Researcher: The target is a HAD-IA family hydrolase from Actinomadura litoris: MITRTTCITFDYGGTLSDLYAHPDPELGMRPVTAEAIDTVRALAGQGYRLVLLSNTGPSQDRTRALDRAGVLDVFTALLQSHQTGILKPDPLAYAAVCHAAGCPPEQVMVVGDNYTNDVAGPLAYGMRAAVLRPGGLGPDEHLPYGLHLLRRLTDLPPLLARERQGHRP

The starting binder is: MANFDPNFYKDDPNGGIAKFFLEELKKLDREIKKAGKKLSRKERRLLKKAKRTLRKKAKNGPQLLTAKERAIFRKAYKALKKKKAA

Co-folded model of the target and the binder:
Amino acid sequence: MITRTTCITFDYGGTLSDLYAHPDPELGMRPVTAEAIDTVRALAGQGYRLVLLSNTGPSQDRTRALDRAGVLDVFTALLQSHQTGILKPDPLAYAAVCHAAGCPPEQVMVVGDNYTNDVAGPLAYGMRAAVLRPGGLGPDEHLPYGLHLLRRLTDLPPLLARERQGHRP
Amino acid sequence: MANFDPNFYKDDPNGGIAKFFLEELKKLDREIKKAGKKLSRKERRLLKKAKRTLRKKAKNGPQLLTAKERAIFRKAYKALKKKKAA
């Protein structure tokens, strides 16, 4: 049975931003990458609901970075822990995604680089996940059922296009 | 240029996230009723504790959940997942 993804949920750090980039002095944080801008625009143009789910402190308001990048308007919701009081990997964090997106967990794909927060947590909640690993899986990492490996964020739209067409990798 | 449209939680975290907590409370209430006698007495008390916590969080805004509150929700969601699979 093929599960149809309707909502993509993104982490910020190391997913929409590059952990090795210099922080932008005006933002006070690493900016959204060009790759991320292209990816979120493509997915929004294809009708996916986009949600940010990020564990943040008060100085890390990602709204400013998304607005600077011109992509704030493509997001259905920003769920930031300094504003919600809810941290990943608590199940309430993923419940809030489903509430904001108006869809059940099996229609949500979480995209991030943190295994606990962006893979294990979502999978335990009944969501799907794509882990960003530019160098591939580590020697002690394996790919459980329902997890996709992304080497770069721009691989995500083709992955989802194959899913819509019913193709298997 | 199109005006920035406030999303569900961005500019009013007490209002937006409070709405989520209250809707989740209603959802838990429906799940408790639907499960009926399939819930043990212990599971029912756990889910009622989760409901009380959601009501409190709806009033108290963006304060982080405590470790005890997080444990309550982890156990509550696990219990509900079991009953839906049965």

Modeller: All structures and binding effects here are predictions, not measurements.

Researcher: In the first round, does binding go down after the binder mutations E24K, P62E and F73V?

Modeller: Yes, predicted binding falls sharply. Originally, F73 in helix 3 rests on target L92, loop residue P62 meets target Q83, and E24 grazes target L92 and A95. The variant finds no reliable placement. Valine may be too short to cover the leucine, though any of these mutations could be responsible.

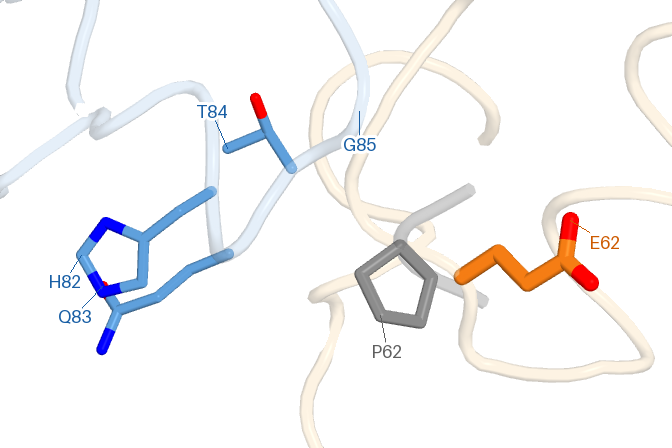
P62E near target Q83 and T84, with the old side chain gray, the new one orange and target residues blue. Throughout, dashed lines are the polar contacts of just the one model drawn; the description keeps to bonds found in a majority of the models.

Researcher: Should N7K, L64R and R70I be considered a gain-of-binding variant?

Modeller: No, it is predicted to lose heavily, with no dependable pose. N7 only brushes the target, but loop residue L64 lies against target G85 and L87, and R70 forms a salt bridge with target D90. Arginine puts charge on a nonpolar contact, while isoleucine cannot pair with aspartate.

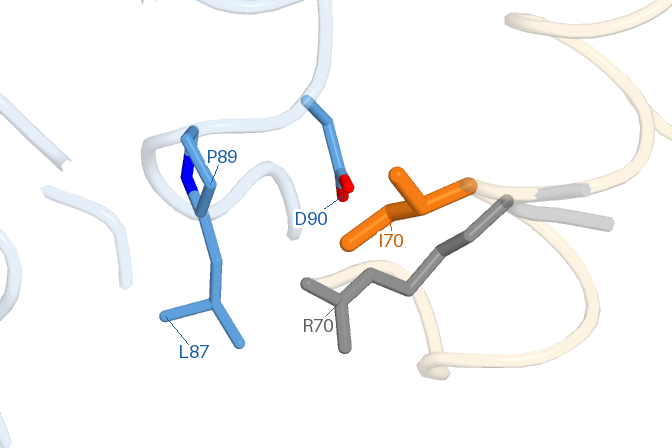
R70I beside target L87, P89 and D90.

Researcher: Is binding enhanced by F4V, I17Y, L64Q and F73Y?

Modeller: No, it is greatly diminished in the model. V4 picks up target D73, F75 and T76, Y17 adds a hydrogen bond to the target's T84 backbone, and Y73 reaches target P91. But the binder shifts, Q64 loses target L87, and binder Y77 leaves target L92. New contacts need not mean a better fit.

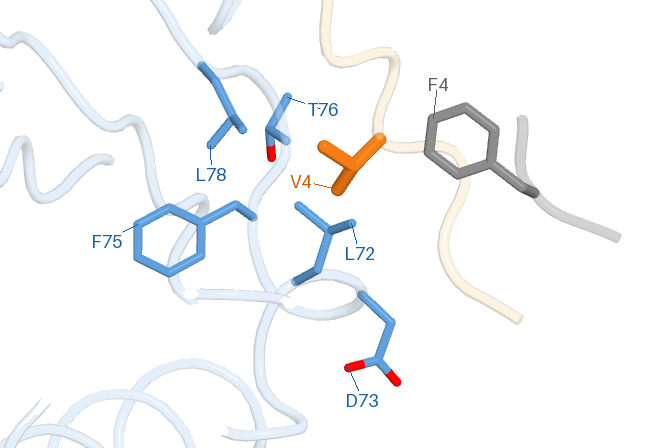
F4V near target D73, F75 and T76.

Researcher: F4D, Y9F and L64G would impair recognition of the target. True?

Modeller: True, predicted recognition suffers badly, and the placement becomes uncertain. F4 and Y9, in the N-terminal loop, have little hold on the target to begin with. Glycine removes the side chain that meets target L87 and may loosen its own loop.

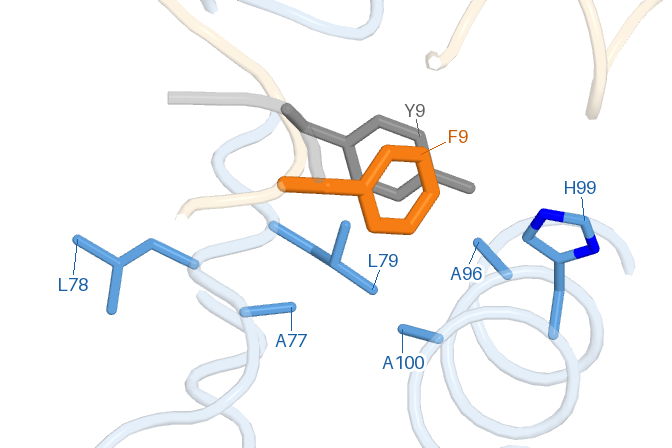
Y9F near target L78 and L79.

Researcher: Does binding drop with F8I, I17K and Q63R?

Modeller: Yes, steeply, by prediction, and no convincing complex emerges. F8 and Q63 only skim the target, whereas I17 in helix 1 sits on target T84. Lysine may bring charge where a nonpolar side chain fits better.

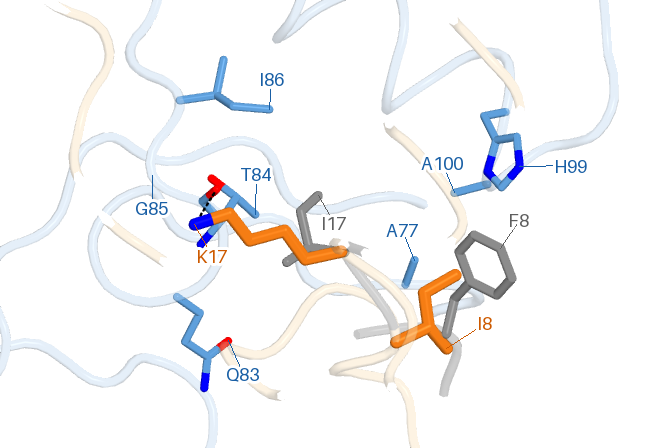
F8I and I17K with target T84 and H99.

Researcher: Do Q63K, R70H and K81R make a gain-of-binding variant?

Modeller: Yes, it gains predicted binding and becomes the baseline. H70 trades the salt bridge with target D90 for a hydrogen bond, keeping close contact. R81 lies against target Y125, where lysine hydrogen-bonded to the target's A124 backbone. K63 still just grazes target G85. Histidine suits a carboxylate and arginine an aromatic ring, but their shares cannot be separated.

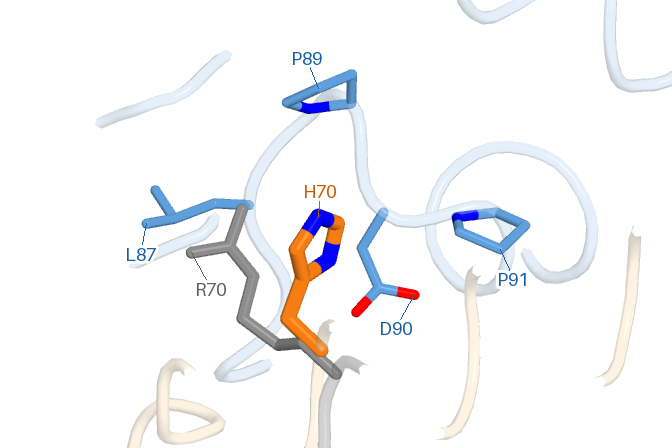
R70H beside target D90 and P91.

Researcher: On that baseline, do P6S, Y9N, E24L and R74W enhance binding?

Modeller: No, expected binding is much diminished, with no settled pose. These positions touch the baseline's interface lightly at most, R74 now only brushing target P91, so the contacts don't explain the loss.

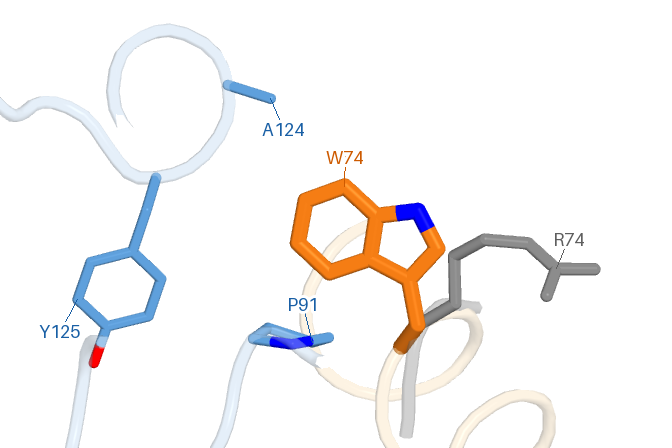
R74W near target P91 and Y125.

Researcher: Is it true that K19L, L64K and F73H would impair recognition?

Modeller: True, the model predicts severe impairment and cannot place the binder reliably. K19 has no lasting target contact. The other mutations put polar groups where L64 and F73 cover target L87 and L92, plausibly spoiling both hydrophobic contacts.

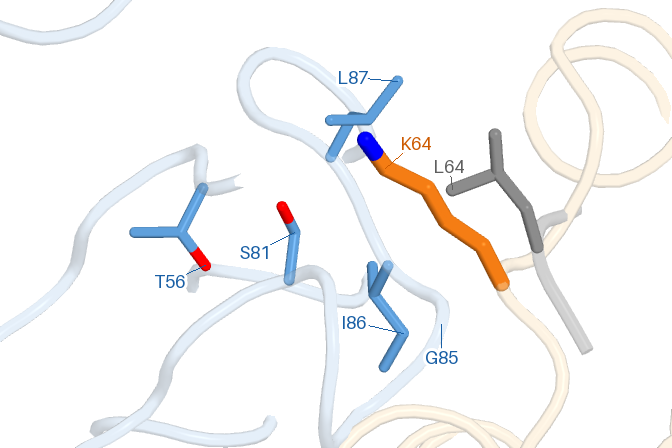
L64K near target G85 and L87.

Researcher: Does binding go down after F4W, F21H, P62E and L64F?

Modeller: Yes, far down in the prediction. W4 loses phenylalanine's contacts with target L72 and L78, H21 withdraws from target I86, and E62 loosens from target T84. F64 keeps leucine's partners and adds target S81, yet binder L65 loses its backbone hydrogen bond to target G85. The loop may no longer seat properly.

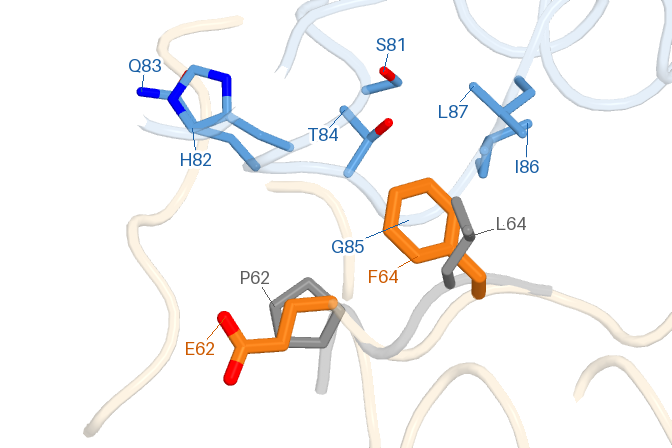
L64F and P62E along target S81 to L87.

Researcher: Should E24D, L64M and Y77L count as a gain of binding?

Modeller: No, the predicted loss is large, leaving no trustworthy pose. The first two are conservative, but Y77 in helix 3 spans target P91, L92 and Y125. Leucine probably cannot replace that broad ring.

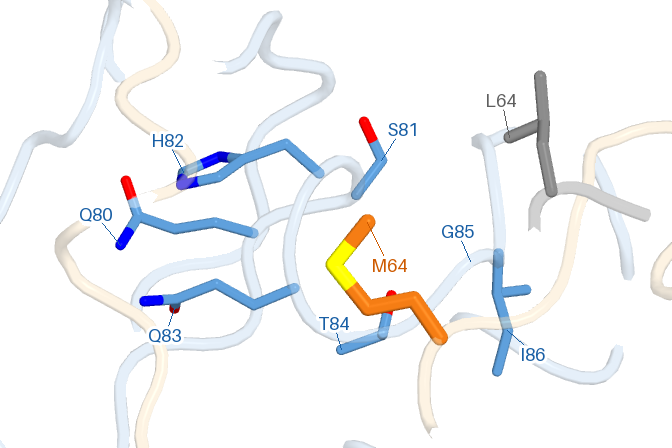
L64M near target G85 and I86.

Researcher: Is binding enhanced by F4D, K34A and H70R?

Modeller: No, computed binding is far weaker, and the binder changes position. The restored R70 meets target T84 rather than D90, D4 loses the target, and binder L54 leaves target L92. Position 34 has no steady contact either way. Arginine pairs with D90 in the starting design, so it may not be the cause.

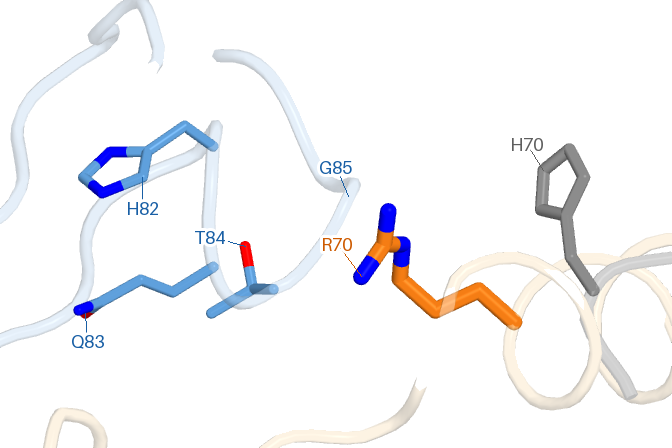
H70R near target Q83 and T84.

Researcher: N14E, G15E, F21Y and K34A would impair recognition. True?

Modeller: Not true; predicted recognition improves, making this the baseline. All lie in helix 1, and only Y21 holds the target, covering I86 as phenylalanine does. Binder F8 even loses target A100, so contacts don't explain the gain. Replacing glycine might steady the helix.

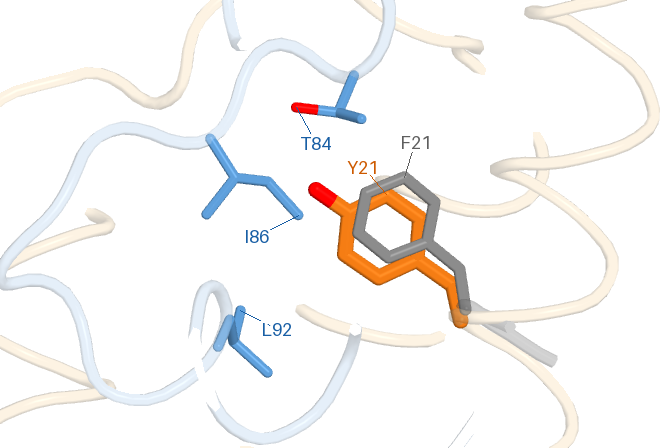
F21Y beside target I86 and L92.

Researcher: From there, does binding fall with F20E, F73N, Y77H and R81G?

Modeller: Yes, the predicted fall is large, with no credible placement. F20 nestles among target I86, L92, A95, A96 and H99, a mostly nonpolar patch ill suited to glutamate. The other mutations replace the hydrophobic rings on target L92 and remove the arginine now hydrogen-bonded to the target's A124 backbone.

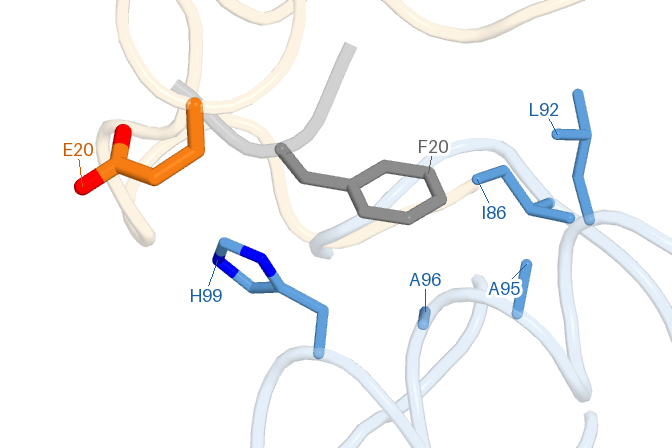
F20E among target I86, L92, A95, A96 and H99.

Researcher: Is M1L, L65F and F73K a gain-of-binding variant?

Modeller: No, it loses much of its predicted binding and has no clear pose. M1 makes no steady contact. L65 leans on target I86 while its backbone bonds to target G85, and a ring might crowd that arrangement. K73 brings charge toward target L92.

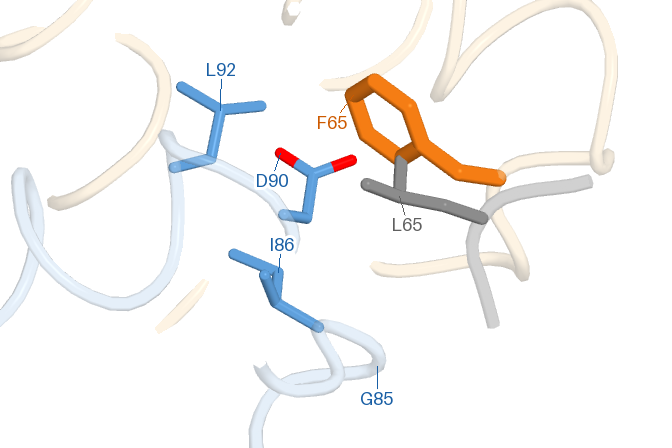
L65F near target G85 and I86.

Researcher: Do F4M, P13F, E23P and L65Q enhance binding?

Modeller: No, modelled binding is strongly diminished and the placement is unresolved. In the baseline, these residues touch target T76, Q83, H99 and I86, respectively. Proline could kink helix 1, and glutamine is a polar partner for isoleucine.

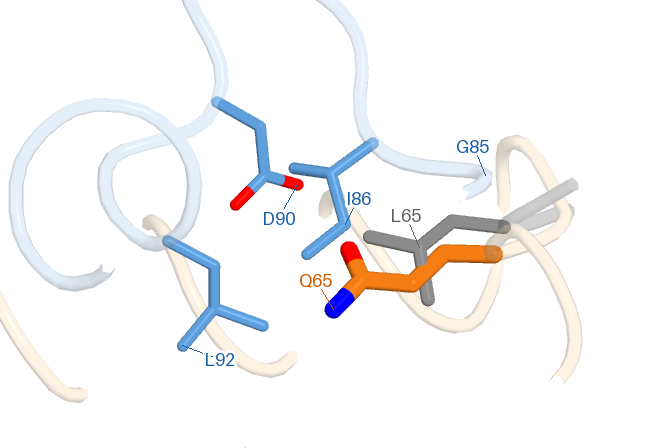
L65Q near target G85 and I86.

Researcher: Would F4D, Y21F and Y77S impair recognition?

Modeller: Yes, severely according to the prediction, with no firm pose. F21 is tolerated in earlier baselines, so suspicion falls on D4, replacing the ring on target T76, and S77, likely too small to span target P91, L92 and Y125.

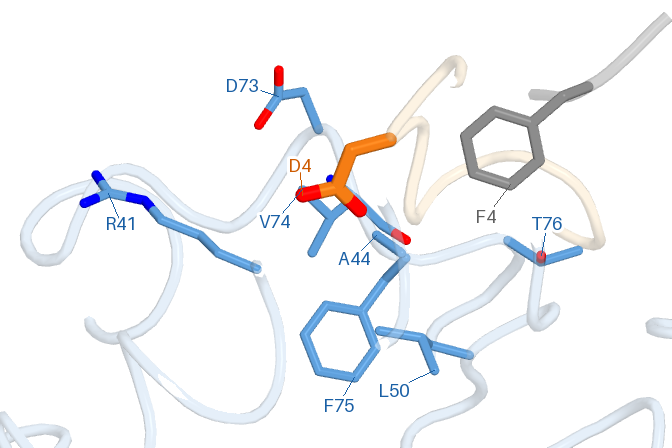
F4D near target F75 and T76.

Researcher: Which design comes out best, and what does this target want?

Modeller: The best has a confidently predicted interface and carries N14E, G15E, F21Y, K34A, Q63K, R70H and K81R: MANFDPNFYKDDPEEGIAKFYLEELKKLDREIKAAGKKLSRKERRLLKKAKRTLRKKAKNGPKLLTAKEHAIFRKAYKALRKKKAA

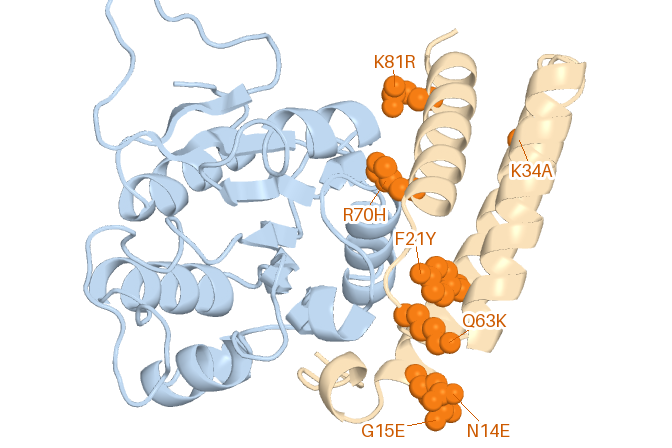
The final complex, target pale blue and binder pale orange, with side chains changed from the start as orange spheres.

Modeller: The predictions favor hydrophobic cover over target I86 and L92, supplied by binder F20, an aromatic at 21, L54, F73 and Y77. They favor keeping binder I17 and P62 on target T84, L64 on target L87, and L65 with its backbone bond to target G85. At the polar edges, they favor binder H70 by target D90, R81 by target A124 and E23 by target H99.

Avoid charged or much smaller side chains at the hydrophobic contacts, and be wary of replacing binder F4, L64, F73 or Y77. Every variant altering them is predicted to bind far worse, although each carries other mutations, so no single substitution is proven responsible.